The target is a DUF4174 domain-containing protein from Vibrio.

Target sequence: MTKASVTNVISKTLNALITSTVMFMILSVNSLHAYPAYSHSKALPHRSVIYFAPTEDSIVKEFLNEVLINNCQLDERDVVIMVIAESGYTVPAWLVEEFNLDAVTNSYGIPKGSHTAVLIGKDGKEKHRWSGKTDWSLITNIIDEMPMRQQEMQRQSSRCSI

Starting nanobody, numbered sequentially along the chain: EVQLVESGGGLVQPGGSLRLSCAASGRTDGIYVMGWFRQAPGQEREFVALINWEDGLTDYSDSAKGRFTISRDNAKNTVYLQMNSLKPEDTGVYFCAALDLSSGFKAYWGQGTQVTVSS

In silico complex, binder last:
């Protein structure tokens, strides 16, 4: 993997916000809710799933295996996946270098010791949250009901089916 | 970046066996899990099997369980799918995939290899 792939995820998150909302940046460069939920560019913004956990345990490992299983559906919906553990484990590993993970965790109100995940739309707003095991069909259904997703489906056929 | 190359597909009669191979090359040190998927015409790409790269734990779809075995050869950076008791419903293009945790969760995909089980 090149650094360009990791940089593209972070860059896309930042670029998604400039087009629609000027001033998530008003709060602070280092504490923007745009991270990790947003990027801005002329390219389309992305959605995010952030999985919060106490440590890299078997529940987190199952979640990561499920990301591969569901990857085609997630990729065609522009979903970026992140894991943030209280232990300091993160996916991708570079998150600890660029962000205050305690501040991110606290801003979402994540209970300590929990396995809690949030789905964040291309508009930067939390759309759904859950604990424990992920119901990927529910997540994709929630995404497919979003107005911006409806427009995307009109422009692209699914790569996961044909 | 990671490149994946599948091989071993072909034509086989029902009840037969095939062994698929997927060789990974490039920057493979970040691979977390590898797996096999399949896609028949007009259908969605379907999970078949996965193997965790570090601990070797496996998981299978319901349709593969009991008939298919995923395995790995770390020295060759290769995963295998042994497919036994093949059925016409197993026909499709089989894709190898790898999830690299340092890439922001983009999976790498091979080009696919055709498996045809003729009744």
């Amino acid at each position: 993997m090149t650094k360009a792939s990791v940089t593209n995820v972070i860059s896309k998150t930042l670029n998604a916000l400039i087009t629609s909302t000027v001033m998530f940046m008003i709060l602070s460069v280092n504490s923007l809710h745009a991270y990790p939920a947003y990027s801005h560019s002329k390219a389309l913004p992305h959605r995010s799933v952030i999985y919060f956990a106490p440590t890299e345990d078997s529940i987190v490992k199952e979640f990561l295996n499920e990301v591969l299983i569901n990857n085609c559906q997630l990729d065609e919906r522009d979903v970026v996946i992140m894991v943030i553990a209280e232990s300091g484990y993160t996916v991708p590993a570079w998150l600890v270098e660029e962000f205050n993970l305690d501040a991110v965790t606290n801003s979402y109100g994540i209970p300590k010791g929990s396995h809690t995940a949030v789905l964040i739309g291309k508009d930067g707003k939390e759309k759904h949250r859950w604990s424990g095991k992920t119901d990927w069909s529910l997540i994709t259904n929630i995404i497919d009901e979003m107005p911006m997703r409806q427009q995307e489906m009109q422009r692209q056929s699914s790569r996961c089916s044909i | 970046e990671v490149q994946l190359v599948e091989s071993g597909g072909g034509l086989v009669q029902p009840g037969g066996s095939l062994r698929l191979s997927c060789a990974a090359s490039g920057r493979t040190d970040g691979i977390y899990v590898m797996g096999w998927f399949r896609q028949a015409p007009g259908q969605e790409r379907e999970f078949v099997a996965l193997i965790n790269w570090e601990d070797g734990l496996t998981d299978y779809s319901d349709s593969a369980k009991g008939r298919f075995t995923i395995s790995r050869d770390n020295a060759k950076n290769t995963v295998y799918l042994q497919m036994n008791s093949l059925k016409p419903e197993d026909t499709g293009v089989y894709f190898c995939a790898a999830l690299d945790l340092s890439s922001g969760f983009k999976a790498y995909w091979g080009q696919g290899t055709q498996v045809t089980v003729s009744s």

All structures and effects described here were computed, not measured, with each outcome drawn from a comparison of predicted interfaces.

## Candidate 1: CDR1 and CDR3

The binder edits Y32A and S102R replaced Tyr32, which rested against the target's Leu64, and Ser102, which grazed its Trp94. The calculation strongly disfavored the pair relative to the starting design, which remained the running best. No reliable binding arrangement emerged. Losing aromatic cover over Leu64 and adding a long cationic side chain were both plausible causes.

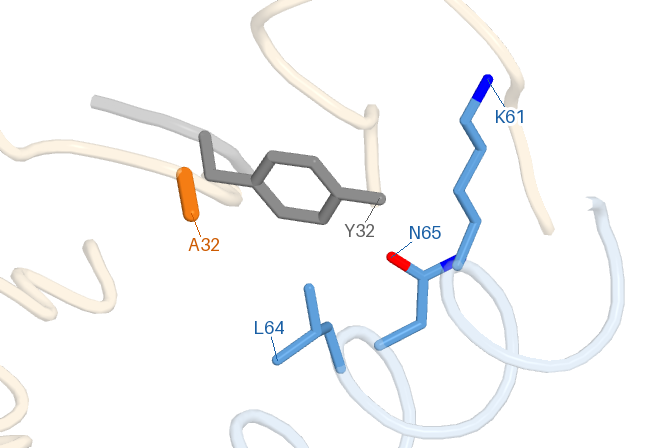
Y32A beside target Lys61, Leu64 and Asn65, with the old side chain gray, the new one orange and target residues blue. These views use one predicted model apiece and draw its polar contacts as dashes; a bond that most other predictions lack is treated as absent in the text.

## Candidate 2: CDR1 and CDR3

R27K changed a binder residue with no lasting target contact, while L99I changed one lying against the target's Val67 and Leu68. This candidate was disfavored. Lys27 stayed clear, Ile99 kept only Leu68, and binder Ala107 lost target Asn71. Branching nearer the backbone may have left isoleucine unable to cover the same stretch of helix.

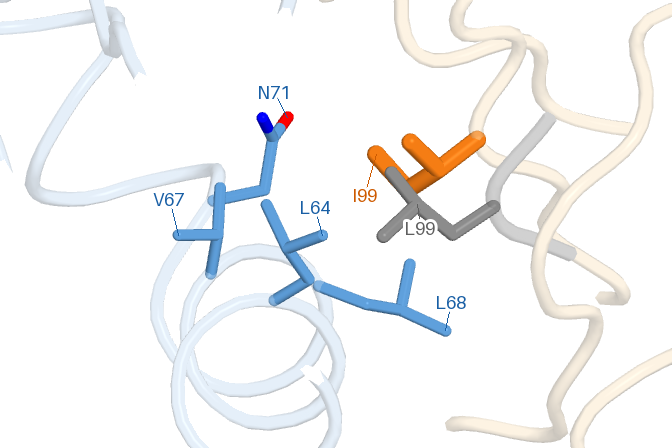
L99I with target Leu64, Val67, Leu68 and Asn71.

## Candidate 3: CDR1 and CDR3

Next came V33P and A107G, where binder Val33 had met target Leu68 and Ala107 had met target Asn71. The calculation disfavored them. Pro33 kept Leu68 and added Asn65, but Gly107 only brushed Asn71. The missing methyl group could have mattered, as could the altered backbone preferences of either loop.

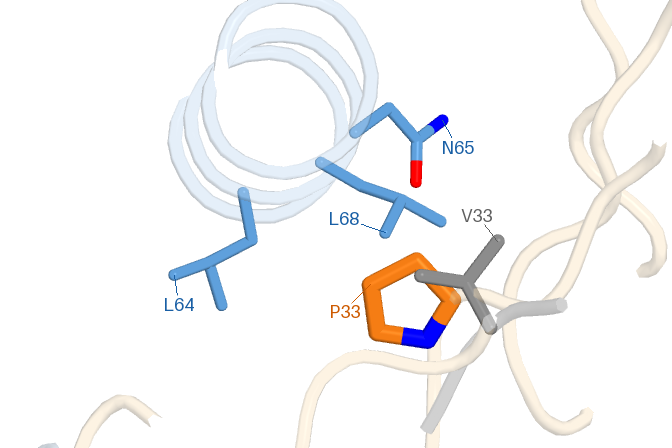
V33P with target Leu64, Asn65 and Leu68.

## Candidate 4: CDR3

A97L enlarged a binder alanine that just reached target Leu68, and G104S replaced a glycine with no consistent partner. The result was disfavored. Leu97 engaged the target's Leu68 and Asn71, and Ser104 skimmed its Pro92 and Trp94. The binder shifted, gaining some contacts but losing that between Ala107 and Asn71. The added bulk may have nudged it from a better position.

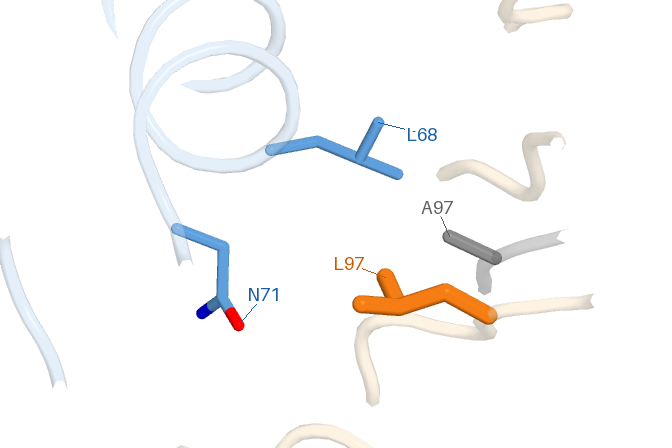
A97L with target Leu68 and Asn71.

## Candidate 5: CDR2 and CDR3

L50E and L101I altered two binder leucines, the first lying against target Asn65 and Ile69, the second against target Leu64 and Val91. The calculation came out heavily against them, and the binder could not be placed with confidence. Burying a carboxylate beside Ile69 would be costly, though the reshaped residue 101 may also have contributed.

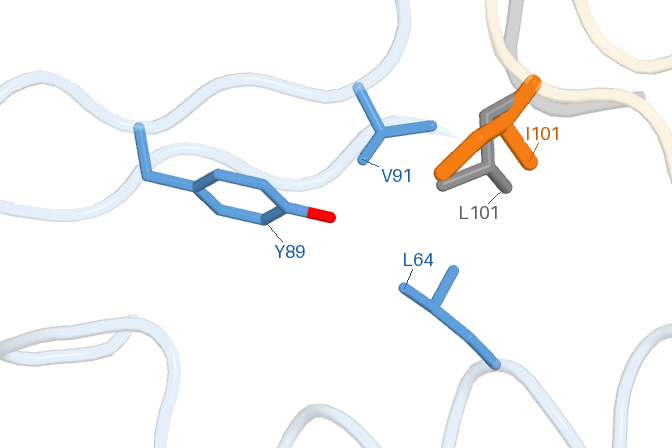
L101I with target Leu64, Tyr89 and Val91.

## Candidate 6: CDR1

V33L and G35R enlarged binder Val33, which sat against target Leu68, and Gly35, which lightly touched the same residue. This pair was strongly disfavored and yielded no dependable complex. There was probably little room around Leu68, particularly for a large, charged arginine.

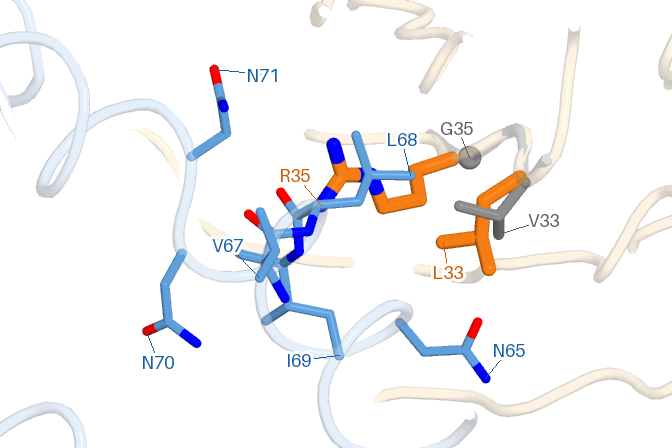
V33L and G35R laid onto the earlier design's pose, near target Asn65, Val67, Leu68 and Ile69.

## Candidate 7: CDR1 and CDR3

Y32A returned with S102D, again removing the binder's ring from target Leu64 and changing the serine near target Trp94. The calculation disfavored it, though less severely than candidate 1. Ala32 had no stable partner, and Asp102 skirted the target's Pro92, Ala93 and Trp94. The binder moved, its Leu101 leaving Leu64 and its Ala107 backbone hydrogen-bonding to target Asn71. With Ala32 present, aspartate was evidently better tolerated at 102 than arginine, while the uncovering of Leu64 may explain the remaining penalty.

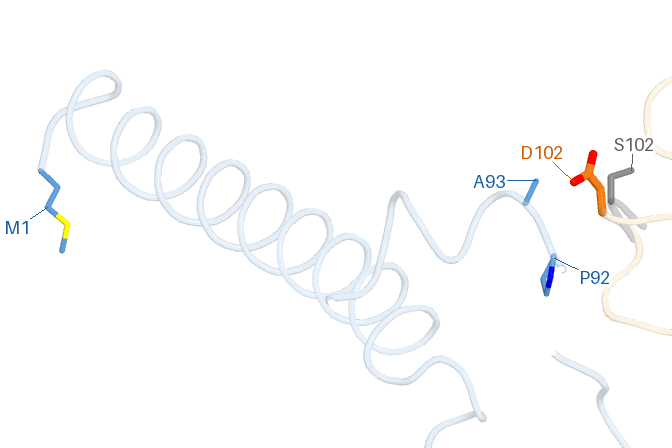
S102D with target Met1, Pro92 and Ala93.

## Candidate 8: CDR1 and CDR3

M34V changed a binder methionine in marginal contact with target Leu68. F105Y changed a phenylalanine nestled among the target's Leu64, Val67, Ile81, Met82 and Val91, its backbone hydrogen-bonded to Asn71. The calculation favored this candidate, and it became the running best.

Val34 remained peripheral, Tyr105 lay against target Val80 and Ile81, and binder Trp109 gained a hydrogen bond to Asn71. The hydroxyl may have steered the ring out of its nonpolar site and resettled the loop. Since residue 105 gave up contacts, the contacts alone did not explain the gain.

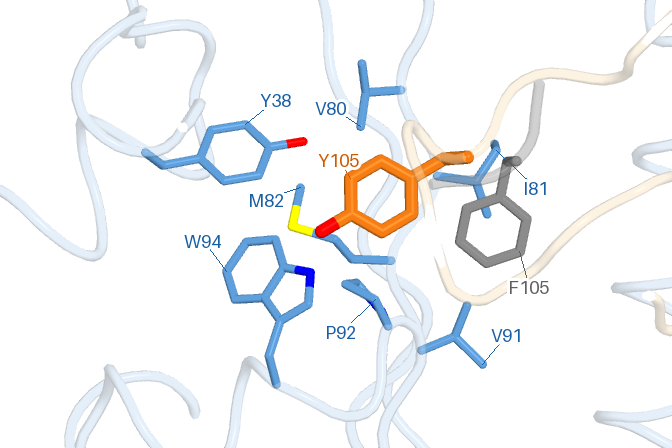
F105Y with target Tyr38, Val80, Ile81, Met82 and Val91.

## Candidate 9: CDR3

A97K and L101I changed the binder alanine at the edge of target Leu68 and the leucine spanning target Leu64 and Val91. Against the new running best, they were disfavored. Lys97 leaned on Leu68 and hydrogen-bonded to its backbone and to target Asn71, while Ile101 retained only Val91. The binder shifted toward new contacts with target Asn65, and its Trp109 lost Asn71. The added hydrogen bonds apparently did not repay the cost of these losses or of crowding in a charge.

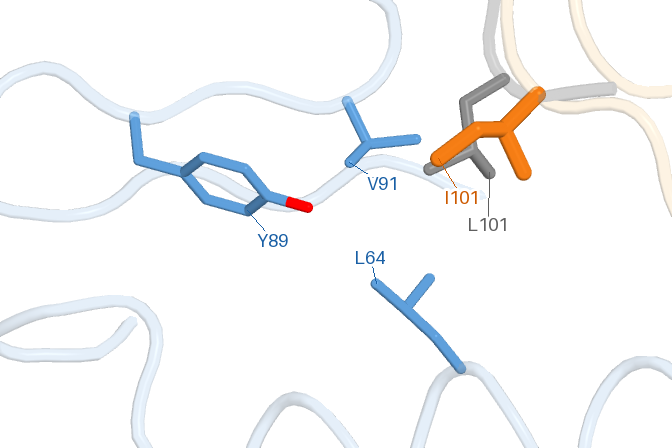
L101I with target Leu64, Tyr89 and Val91.

## Candidate 10: CDR1 and CDR2

Y32F removed the hydroxyl from the binder ring on target Leu64, and N52R lengthened a residue that grazed target Asn65. The pair was favored by the calculation and carried into the running best. Phe32 kept Leu64, and both it and Arg52 lay against target Lys61. Arginine and lysine share a charge, so this probably reflected contact along their hydrocarbon stems. Neither edit could be credited alone.

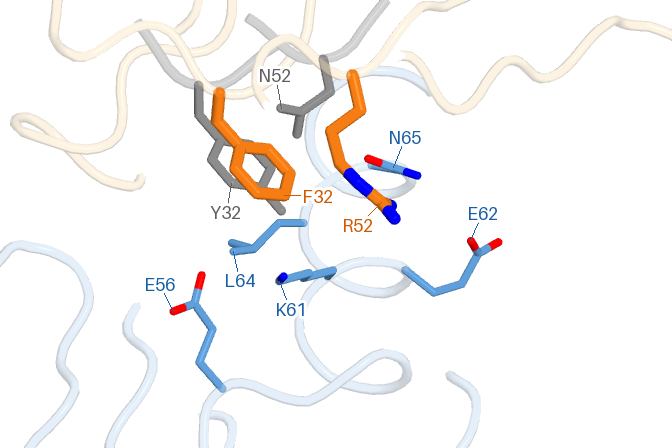
Y32F and N52R with target Glu56, Lys61, Glu62, Leu64 and Asn65.

## Candidate 11: CDR3

L99F and G104R enlarged binder Leu99, by then touching target Leu64, Val67 and Leu68, and Gly104, which brushed target Ile81 and Val91. The calculation disfavored the combination. Phe99 kept the same partners and Arg104 reached target Trp94, but binder Tyr105 lost Ile81. Either larger side chain may have displaced the loop.

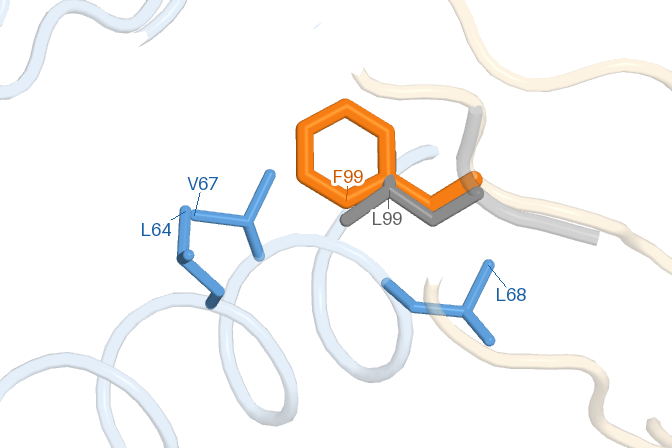
L99F with target Leu64, Val67 and Leu68.

## Candidate 12: CDR1 and CDR3

L99F, at the binder leucine covering target Leu64, Val67 and Leu68, was now paired with V33I, at the valine on Leu68. This was disfavored by a wide margin. Ile33 added Leu64 while Phe99 lost it, and binder Phe32 left target Lys61, although Arg52 gained a salt bridge to target Glu56. Two enlarged residues converging on one helix likely overfilled the space.

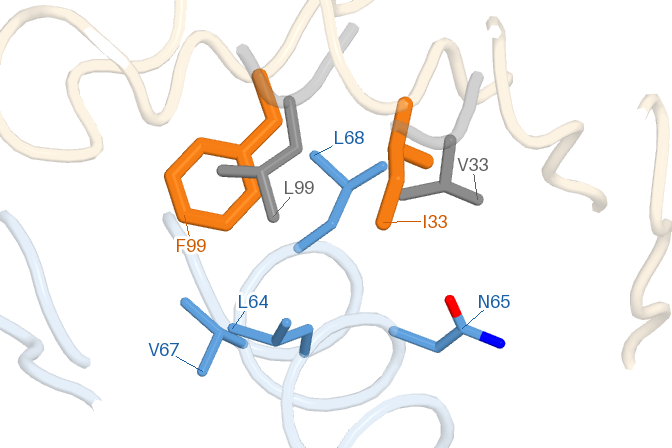
L99F and V33I with target Leu64, Asn65, Val67 and Leu68.

## Candidate 13: CDR2 and CDR3

R52K altered the binder arginine against target Lys61, and L101R the leucine against target Leu64 and Val91. The calculation strongly disfavored them. Lys52 merely brushed target Asn65. Arg101 turned to target Tyr89 and hydrogen-bonded to the Thr90 and Ala93 backbones. Other backbone bonds appeared, but binder Phe32 lost Lys61 and Trp109 lost Asn71. Polar contacts seemed a poor exchange for the leucine's hydrophobic fit.

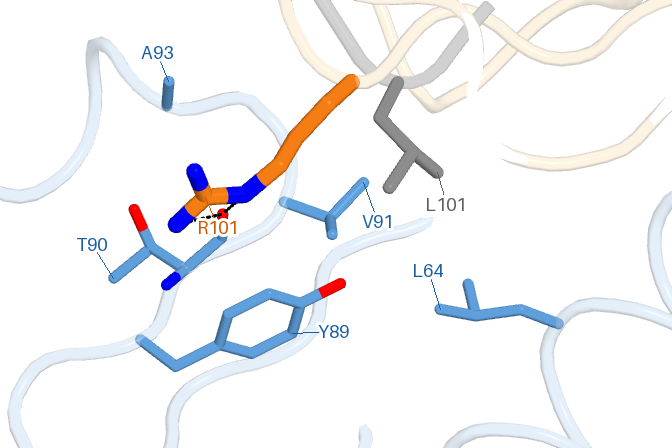
L101R with target Leu64, Tyr89, Thr90, Val91 and Ala93.

## Candidate 14: CDR3

G104P and Y105V changed neighboring binder residues, the glycine skimming target Ile81 and Val91 and the tyrosine lying on target Val80 and Ile81. Favored by the calculation, both edits entered the running best. Pro104 met the target's Tyr35 and Tyr38, Val105 kept Ile81, and binder Ser103 gained a hydrogen bond to target Trp94. Proline sits well against aromatic rings, and the smaller valine may have given the loop room to settle.

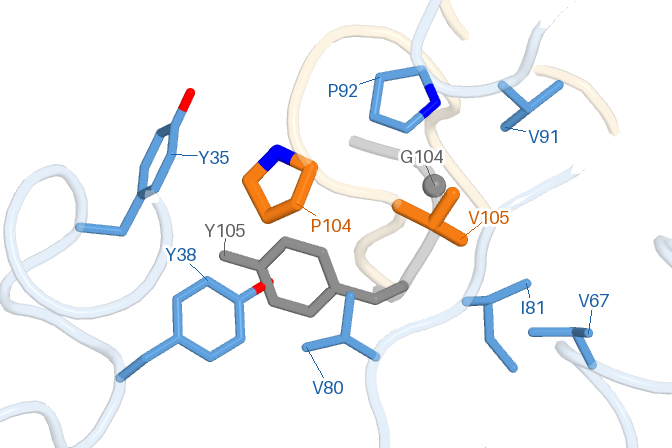
Y105V and G104P with target Tyr35, Tyr38, Val80, Ile81 and Val91.

## Candidate 15: CDR3

L101G removed the binder side chain between target Leu64 and Val91, while S102Y enlarged a serine grazing target Pro92. The outcome was strongly disfavored. Gly101 made only a backbone hydrogen bond to target Ala93, and Tyr102 hardly engaged Ala93 or Trp94. Binder Lys106 formed a salt bridge with target Asp75, but Phe32, Ser103 and Trp109 lost their links to target Lys61, Trp94 and Asn71, respectively. Removing the leucine probably loosened the wider interface.

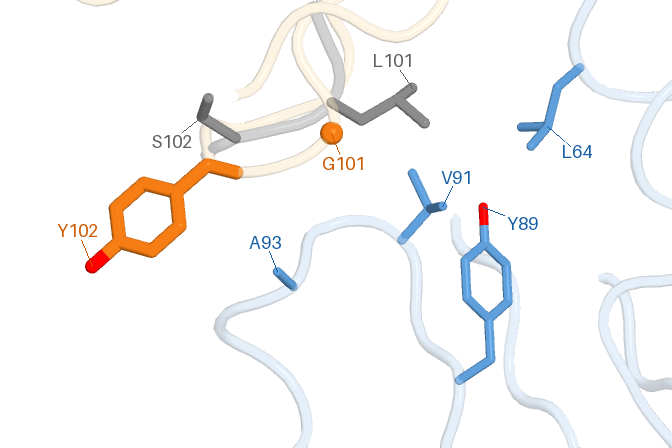
L101G and S102Y with target Leu64, Tyr89, Val91 and Ala93.

## Candidate 16: CDR2 and CDR3

D59N neutralized a binder aspartate close to the like-charged target Glu62, and P104M replaced the proline against target Tyr35 and Tyr38. The calculation was essentially indifferent, so the running best stood. Asn59 brushed Glu62, Met104 lightly touched target Val80 and Pro92, and binder Ser103 now bonded to target Trp94 through backbone. Relief of repulsion may have offset the lost tyrosine contacts, or neither mattered much.

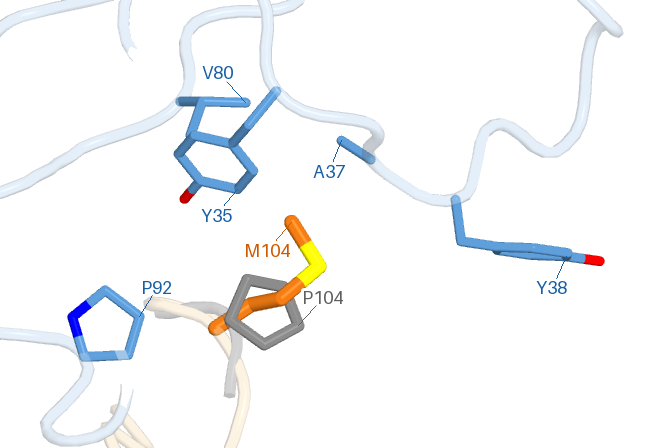
P104M with target Tyr35, Ala37, Tyr38, Val80 and Pro92.

## Candidate 17: CDR2 and CDR3

L50N and A107K changed the binder leucine on target Asn65 and Ile69 and the alanine on target Asn71. The calculation weighed heavily against them and found no convincing placement. As in candidate 5, a polar residue at 50 may have suited Ile69 poorly, and lysine may have been too long for the space at 107.

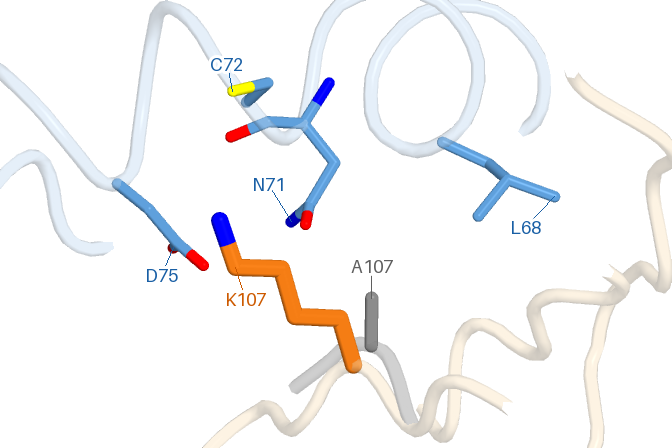
A107K laid onto the earlier design's pose, near target Leu68, Asn71, Cys72 and Asp75.

## What the predictions favor

The best design was candidate 14, carrying Y32F, M34V, N52R, G104P and F105V relative to the start. It was strongly favored over the starting nanobody, with a confidently predicted interface.

Final sequence: EVQLVESGGGLVQPGGSLRLSCAASGRTDGIFVVGWFRQAPGQEREFVALIRWEDGLTDYSDSAKGRFTISRDNAKNTVYLQMNSLKPEDTGVYFCAALDLSSPVKAYWGQGTQVTVSS

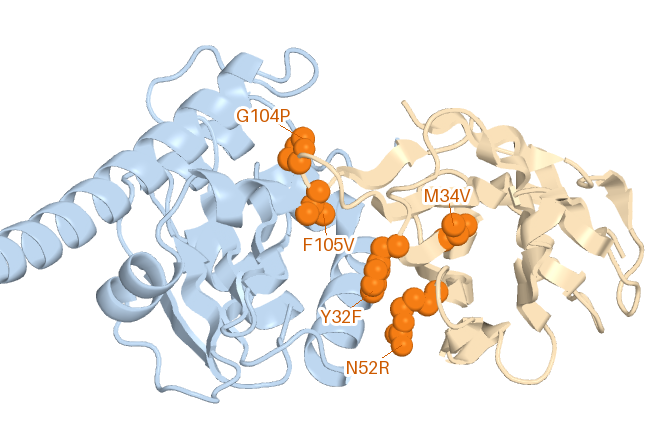
The final complex, with the target pale blue, the binder pale orange and side chains that differ from the start as orange spheres.

The predictions favored a close hydrophobic fit around the target helix bearing Leu64, Val67, Leu68 and Ile69. The binder supplied it with an aromatic ring at 32, valine at 33, framework Phe37 and Phe47, and leucines at 50, 99 and 101, the last also reaching target Val91.

Around this core, the preferred design set Phe32 and Arg52 against target Lys61, with binder Glu54 forming a salt bridge to it. Compact nonpolar residues at 104 and 105 met target Tyr35, Tyr38 and Ile81, though the proline was not shown to be essential. Binder Ser103 hydrogen-bonded to target Trp94, Ala107 and Trp109 held target Asn71, and the Arg45 backbone paired with target Cys160.

The predictions argued against added bulk at binder positions 33, 35, 97 and 99, polar residues at 50, loss of the ring at 32, and replacement of Leu101 or Ala107. Because edits came in pairs, these cautions remain inferences. Extra hydrogen bonds and salt bridges did not rescue candidates whose hydrophobic fit had been disturbed.